Scientist: How does an antibody grip a site where exposed leucine and methionine side chains lie among charged ones? It has to cover greasy surface without stranding a charge. The target is a bacterial DUF433 domain-containing protein: MIMPVALKRTKHPYITIDPKISGGQPVISGTRTRVLDIAVRYELMGMTIDEIVGEYPHLKLEQIHDALSYYYEHKELFDRKYRADQLLIRQLKKQYPSKLKAKLG

The starting Fv is: VH: QVQLVQSGAEVKKPGASVKVSCKASGYPQLLPLLNWMRQAPGQGLEWMGWIVRQINEEKYADKFQGRVTFTLDTSISTAYMELSRLRSDDTAVYYCARIRVRSKDYFDYWGQGTLVTVSS VL: DVVMTQSPLSLPVTLGQPASISCRSSQSLVNPKSNKRFHWYLQKPGQSPQLLIYKVSALASGVPDRFSGSGSGTDFTLKISRVEAEDVGVYYCMQSLNYTSTFGQGTKLEIK

Modelled complex:
Amino acid sequence: MIMPVALKRTKHPYITIDPKISGGQPVISGTRTRVLDIAVRYELMGMTIDEIVGEYPHLKLEQIHDALSYYYEHKELFDRKYRADQLLIRQLKKQYPSKLKAKLG
Amino acid sequence: QVQLVQSGAEVKKPGASVKVSCKASGYPQLLPLLNWMRQAPGQGLEWMGWIVRQINEEKYADKFQGRVTFTLDTSISTAYMELSRLRSDDTAVYYCARIRVRSKDYFDYWGQGTLVTVSS
Amino acid sequence: DVVMTQSPLSLPVTLGQPASISCRSSQSLVNPKSNKRFHWYLQKPGQSPQLLIYKVSALASGVPDRFSGSGSGTDFTLKISRVEAEDVGVYYCMQSLNYTSTFGQGTKLEIK
């Protein structure tokens, strides 16, 4: 067992951050559904809440709304994380161009 | 001002591949969700699919599944569409587009189009 | 897949007269669980397509109010109250159900 890590409690009752789940990204508690999975569907894909419930039939409305609330409260953090991940992928492409190019496209 | 600028026209032989680029300027965040369409000469619009790299998801129209690949390089604000095993009926103008559904001010940004001609 | 059928395919109109274009989908695009997944695009000669009307009836930015859209279920209509020379082009209906897209065949509007 690696060193115990307490679950990080958020101000949002349905959102949990656990290093062991989805790389430590915020998720809906008791699931592997990321806040970002919900936020992208709502914000970028233009899904309604009802359509999101249809895709995630085990989630309740309060969980979906809490995920969106969390996303908007921390929007800058999600944007920074996205940019940082893109920088890392670019660095890996430079270091391992033939193998990584086949994998990442 | 947001612009989507696509790569220039290409002529290819059957069996080859083509990679069309779509570079965004003025608002790079629009690149995380892009659609690709095509329009054969004298024909209507045909949707090819979309890519969302933030959640590592892609959707390809059934007709193109297995032949088309979308990629996105946000470091240079550029998206790519690669179509393989080209046939003469792949001759078309290819468009990238940002379709924004959630905004109060709906806007729709299309690239200028890239003509790909497939001939022997 | 959702099939979109436009009528007419060719529409010659006298300047200043009204015009109407119909589009029918093979599946319902308006229901309680789904946003209004029906839109109109205009492709003017030599240009890329541009959004004209979204969610059945909402005008895109900069679109004059002589354009209107209506419909429900599977039947949708675009109307132009008074056709102007700048309205020439090909009109496409488009559905976005299940985050895929299908365009109608297009309706070529011309001044006769």
């Amino acid at each position: 067992m690696i060193m115990p890590v307490a679950l990080k409690r958020t101000k949002h009752p349905y959102i949990t951050i656990d290093p062991k789940i989805s790389g430590g990204q915020p998720v809906i508690s008791g699931t592997r559904t990321r806040v970002l999975d919900i936020a992208v569907r709502y914000e970028l894909m233009g899904m309604t809440i009802d359509e999101i419930v249809g895709e995630y039939p085990h989630l309740k409305l309060e969980q979906i709304h809490d995920a969106l609330s969390y996303y908007y409260e921390h929007k800058e953090l999600f944007d920074r994380k996205y940019r940082a991940d893109q920088l890392l992928i670019r660095q890996l492409k430079k270091q391992y161009p033939s193998k990584l190019k086949a994998k990442l496209g | 001002q947001v612009q989507l600028v696509q790569s220039g026209a290409e002529v290819k032989k059957p069996g080859a591949s083509v990679k069309v680029s779509c570079k965004a300027s003025g608002y790079p965040q629009l690149l995380p969700l892009l659609n690709w369409m095509r329009q054969a000469p004298g024909q209507g619009l045909e949707w090819m699919g979309w890519i969302v790299r933030q959640i590592n998801e892609e959707k390809y129209a059934d007709k193109f599944q297995g032949r088309v690949t979308f990629t996105l390089d946000t470091s240079i604000s550029t998206a790519y569409m690669e179509l393989s095993r080209l046939r003469s009926d792949d001759t078309a103008v290819y468009y990238c587009a940002r379709i924004r559904v959630r905004s109060k001010d709906y806007f729709d940004y299309w690239g200028q189009g890239t003509l790909v001609t497939v001939s022997s | 897949d959702v099939v979109m059928t436009q009528s007419p395919l060719s529409l010659p109109v006298t300047l200043g007269q009204p015009a109407s274009i119909s589009c029918r989908s093979s599946q319902s695009l308006v229901n309680p669980k789904s946003n209004k997944r029906f839109h109109w695009y205009l492709q003017k000669p030599g240009q890329s397509p541009q959004l004209l009307i979204y969610k059945v009836s909402a005008l895109a930015s900069g679109v004059p109010d002589r354009f209107s859209g209506s419909g429900s279920g599977t039947d949708f209509t675009l109307k132009i109250s008074r056709v102007e020379a700048e309205d020439v082009g090909v009109y496409y209906c488009m559905q976005s159900l299940n985050y895929t897209s299908t365009f109608g065949q297009g309706t070529k509007l011309e001044i006769k």

Colleague: All structures and binding effects here are computed rather than measured. Numbering is sequential along each chain. Binder residues carry HC for heavy chain or LC for light chain, and the rest are the target's.

Scientist: Take HC L30F + HC S103R + LC R37K. Neither old HC residue has a steady contact, while LC R37 forms a salt bridge with E51. Does this variant hold on any differently?

Colleague: Yes, it is predicted to hold on better, and becomes the best design so far. HC F30 rests against Y82 and Q86. HC R103 lies along Y42 and E43, hydrogen-bonds to Y42, and pairs backbones with E43 and L44. LC K37 keeps the bridge and bonds to the G46 backbone. Any of the three swaps could contribute.

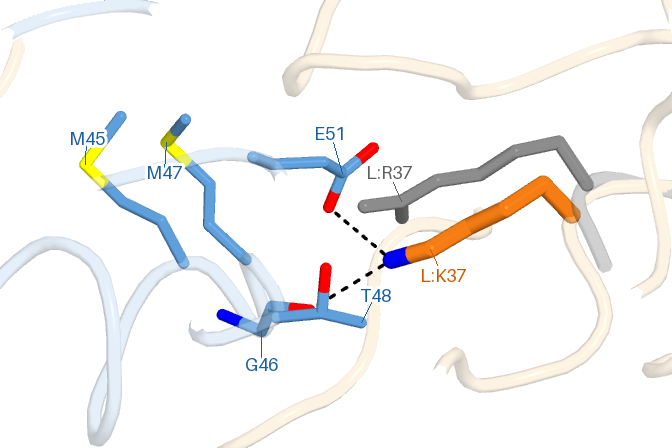
LC R37K beside target G46 and E51, with the old side chain gray, the new orange and the target blue. Only one of the repeated predictions is pictured each time, with dashes for its possible hydrogen bonds; the discussion ignores those that don't recur across predictions.

Scientist: I'm weighing an order for HC P28T + HC V101P + HC D105G. Only HC D105 reaches the target, grazing M45 and G46. Better or worse than the best design so far?

Colleague: Worse; predicted binding drops. HC P101 brushes L44, and the other two make no lasting contact. Proline and glycine may change the shape of CDR-H3.

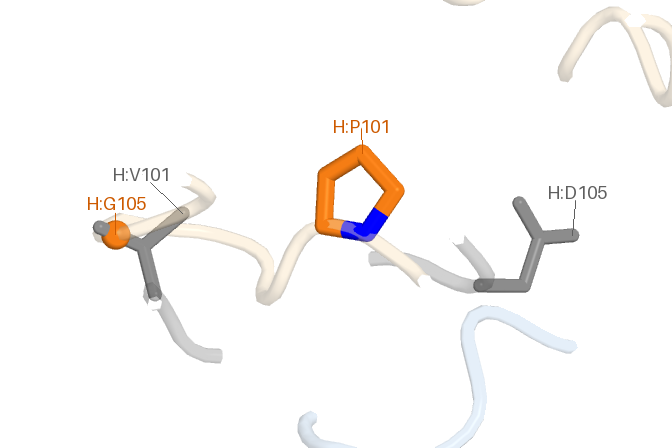
HC D105G and HC V101P, with the old binder laid onto the new pose.

Scientist: Imagine HC Q54L + HC I55R + LC S34Q. HC Q54 touches V40 and Y82, HC I55 covers L36 and V40 with a backbone bond to R34, and LC S34 meets T48. How does affinity compare?

Colleague: Modelled affinity is far lower, with no reliable placement of the binder. Arginine may suit the hydrophobic L36 and V40 poorly, though the swaps aren't separated.

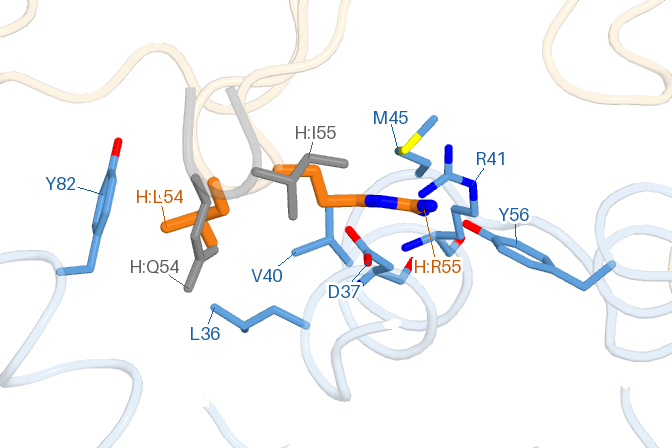
HC I55R and HC Q54L laid onto the earlier pose, near target L36, V40 and Y82.

Scientist: HC R102 grazes E43 and L44, LC K37 bonds to G46 and E51, and LC Y99 lies on M45 and M47. Does HC R102H + LC K37Y + LC Y99W change the hold?

Colleague: Yes, it is expected to lose hold. HC H102 still grazes and LC W99 also reaches E51, but LC Y37 trades the salt bridge for a hydrogen bond. The pose shifts and HC R103 loses E43. Lost charge or added bulk could be responsible.

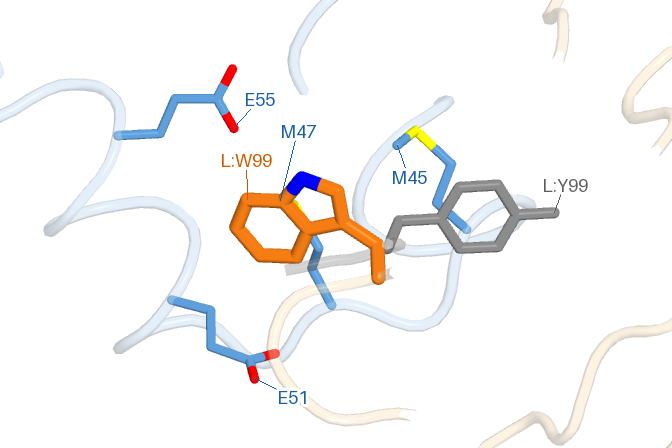
LC Y99W with target M45, M47, E51 and E55.

Scientist: Should I order HC V101P alone? The valine has no steady partner on the target.

Colleague: Predicted binding is worse. Proline has no partner either, yet HC R53 leaves Y82 and LC N98 loses its backbone bond to E51. That suggests an indirect effect of constraining the loop.

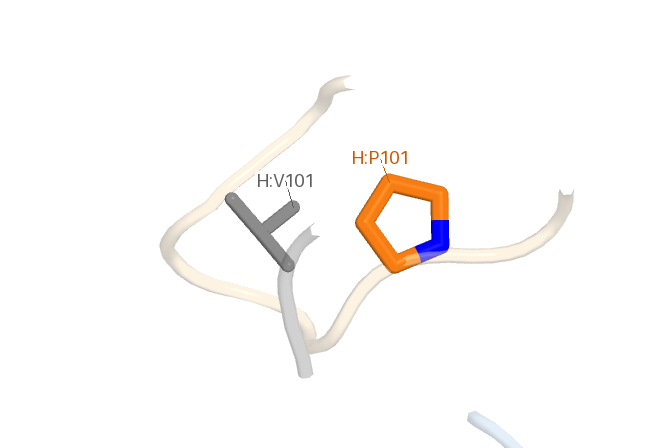
HC V101P, with no target residue close enough to draw.

Scientist: Suppose the only difference is LC P32S, at another residue without a lasting contact. How does affinity compare?

Colleague: Computed affinity is roughly unchanged. Serine doesn't engage the target either, which probably explains the tolerance. The swap isn't kept.

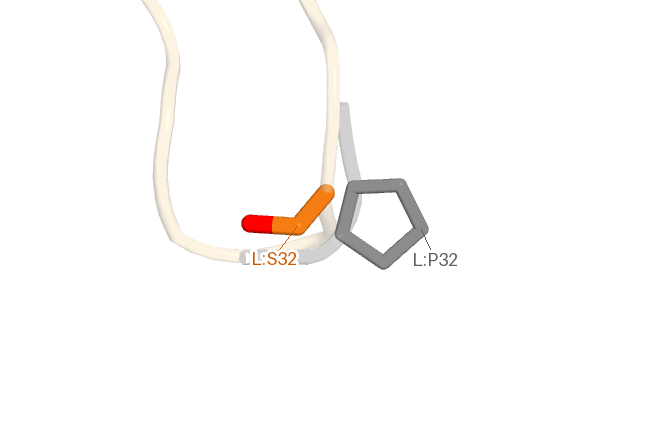
LC P32S, with no target residue close enough to draw.

Scientist: HC I99 just brushes L44. With HC I99P, does the binder hold differently?

Colleague: Yes, it is predicted to hold better, making this the best design so far. Proline itself has no steady contact, but HC R102 settles against L44, and HC R103 leaves Y42 to hydrogen-bond with Y72. Restricting the backbone here may position the loop's arginines more favorably.

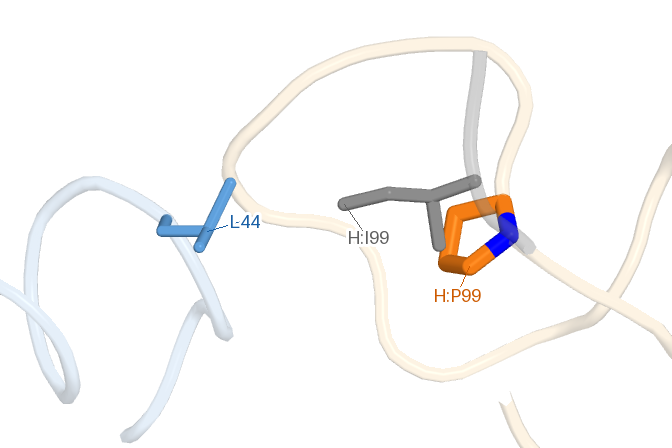
HC I99P near target L44.

Scientist: I'm considering LC Y99R, replacing the ring that covers M45 and M47. Better or worse?

Colleague: Worse, by prediction. Arginine still touches both methionines and forms a salt bridge with E55, but it sits near the positive R41, and HC R103 loses its backbone bond to L44. Repulsion and the missing ring may outweigh the new bridge.

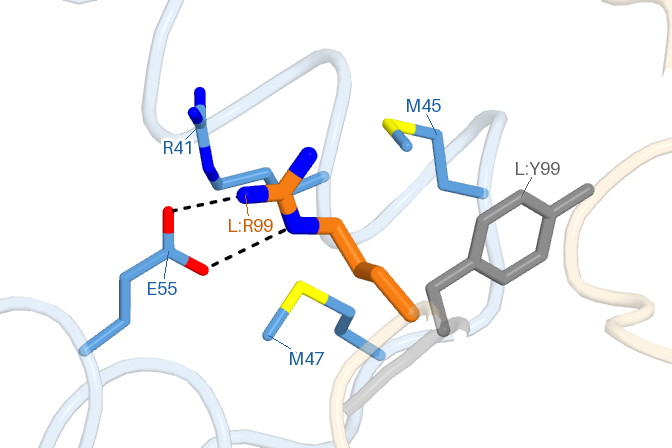
LC Y99R with target R41, M45, M47 and E55.

Scientist: Picture HC P32T + HC R53G + HC R103V. HC P32 rests on L44, while HC R53 meets Y82 and the L104 backbone. HC R103 has a salt bridge to E43 and bonds to Y72 and the L44 backbone. What happens to affinity?

Colleague: It is predicted to be far lower. HC T32 keeps L44, but HC G53 hardly reaches Y82, and HC V103 engages only E43. The pose moves, and contacts with V40 and Q86 go too. Shortening both arginines plausibly removes two anchors.

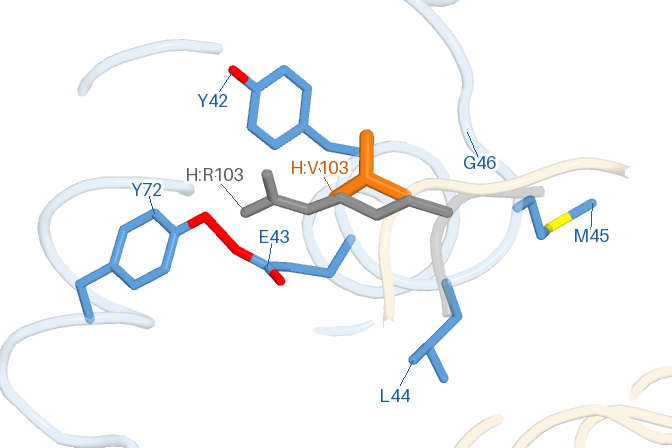
HC R103V with target E43, L44 and Y72.

Scientist: HC Q54 nestles against L36, V40 and Y82, LC K37 pairs with E51, and LC Y99 covers the methionines. Does HC Q54S + LC K37D + LC Y99T alter the grip?

Colleague: Yes, the modelled grip is much weaker, with no trustworthy pose to read contacts from. I suspect the smaller side chains cover less surface while aspartate repels E51.

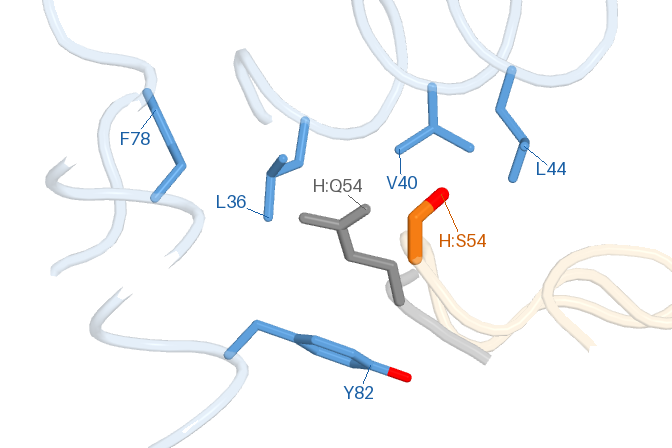
HC Q54S laid onto the earlier pose, near target L36, V40 and Y82.

Scientist: What about ordering HC R103S + LC K33N + LC N98G? At present HC R103 engages E43, L44 and Y72, LC K33 touches D50, and LC N98 has a backbone bond to E51.

Colleague: Predicted binding drops sharply. LC G98 keeps that bond, but LC N33 only skims T48 and HC S103 has no steady contact. Losing the arginine is a likely cause, though it is one swap of three.

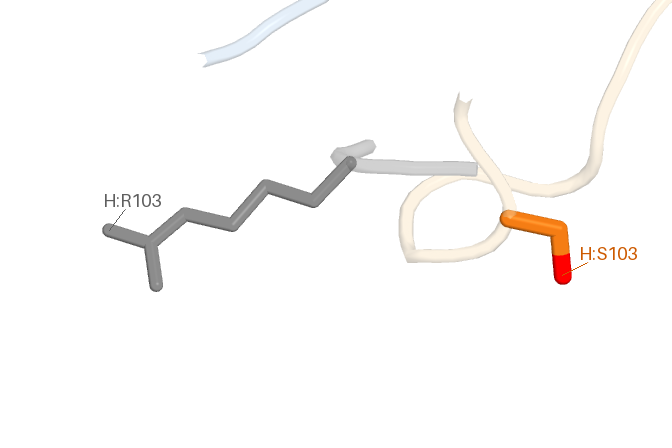
HC R103S, with the old binder laid onto the new pose.

Scientist: Then imagine HC R103Y alone, changing just that partner of E43, L44 and Y72. How does affinity compare?

Colleague: Computed affinity is far lower, and no convincing bound arrangement emerges. A large side chain that can hydrogen-bond apparently isn't enough. Arginine's charge and flexible reach probably matter beside E43.

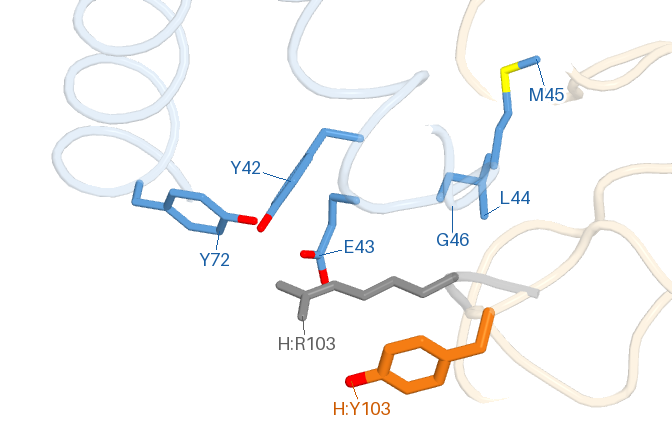
HC R103Y laid onto the earlier pose, near target E43, L44 and Y72.

Scientist: Does HC R103S + LC K33S + LC K37R hold any differently? It replaces the same arginine and the lysines at D50 and E51.

Colleague: Yes, it is expected to lose much of its hold. HC S103 bonds to the E43 backbone but lacks the salt bridge and the Y72 bond. LC S33 grazes T48, while LC R37 engages E51 and G46. This again fits a need for arginine at HC 103, although the LC swaps may contribute.

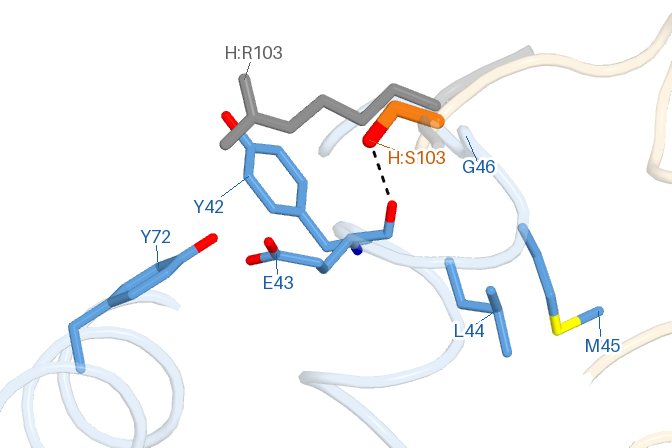
HC R103S with target E43, L44 and Y72.

Scientist: I could order HC W50R + HC R103E + HC D105E. HC W50 lies against M45, HC D105 brushes it, and HC R103 pairs with E43. Better or worse?

Colleague: Far worse in the prediction, and the pose is too uncertain to describe. Glutamate may repel E43, and arginine may be a poor replacement for tryptophan against methionine.

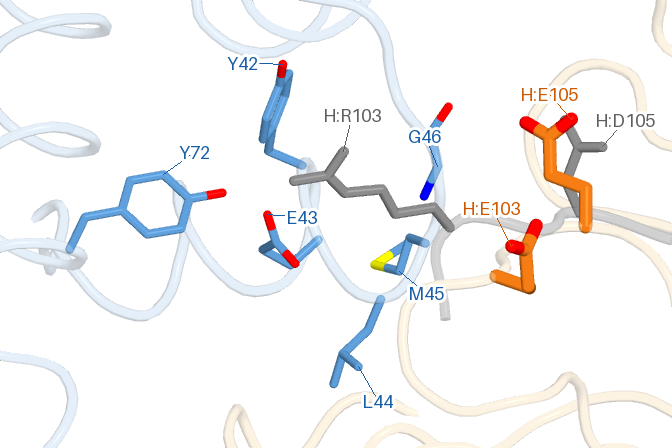
HC R103E and HC D105E with target E43, M45 and Y72.

Scientist: Suppose only LC K37R differs, at the lysine that bridges to E51. How does affinity compare?

Colleague: Predicted affinity is lower. Arginine keeps the bridge and bonds to the G46 backbone, and LC K33 and LC Y99 gain hydrogen bonds. However, HC V52 loses M45 and LC N98 loses E51. The contacts don't clearly explain the drop, but this variant isolates a preference for lysine.

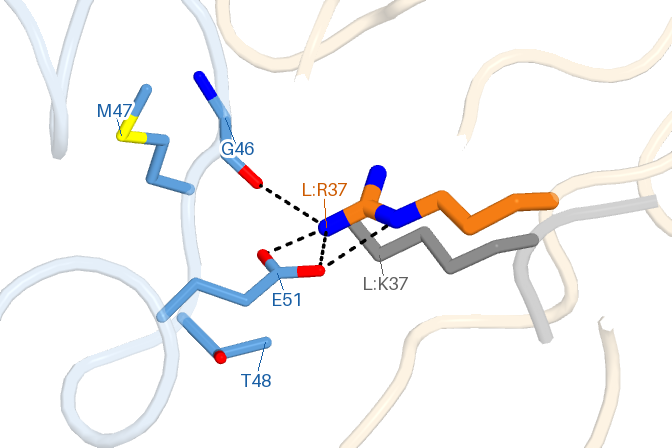
LC K37R with target G46, M47, T48 and E51.

Scientist: Which design is best overall?

Colleague: The one carrying HC L30F + HC I99P + HC S103R + LC R37K. It is predicted to bind far better than the start, with moderate confidence in its interface: VH: QVQLVQSGAEVKKPGASVKVSCKASGYPQFLPLLNWMRQAPGQGLEWMGWIVRQINEEKYADKFQGRVTFTLDTSISTAYMELSRLRSDDTAVYYCARPRVRRKDYFDYWGQGTLVTVSS VL: DVVMTQSPLSLPVTLGQPASISCRSSQSLVNPKSNKKFHWYLQKPGQSPQLLIYKVSALASGVPDRFSGSGSGTDFTLKISRVEAEDVGVYYCMQSLNYTSTFGQGTKLEIK

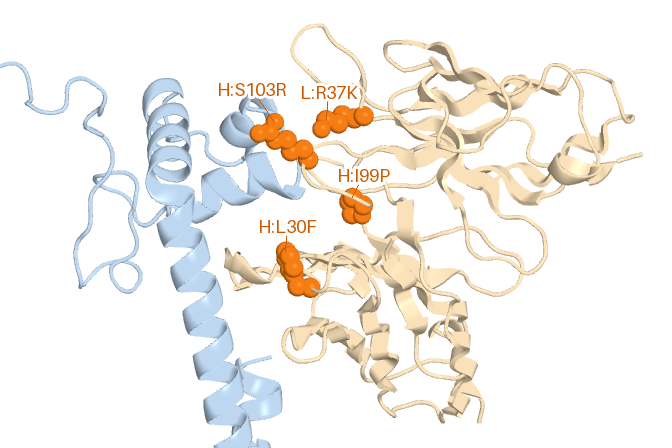
The final complex, with the target pale blue, the binder pale orange and the changed side chains as orange spheres.

Scientist: So what does this target want from a binder?

Colleague: The predictions favor nonpolar cover flanked by well-placed positive charges. HC P32 and HC L33 cover L44, while HC W50 and HC V52 meet M45, LC Y99 spans M45 and M47, and HC Q54 and HC I55 lie on L36 and V40. HC R53 adds Y82. The case for those HC residues rests on contacts and, for some, combined swaps.

Single swaps say more. They favor arginine over tyrosine at HC 103 beside E43, lysine over arginine at LC 37 beside E51, and tyrosine over arginine at LC 99. Proline is favored at HC 99 but disfavored at HC 101, probably through loop shape. HC F30 has no steady contact in the final model, so its value is uncertain.

The predictions argue against acids facing E43 or E51, a positive charge at LC 99 near R41, and shrinking or charging the side chains that cover the hydrophobic patches.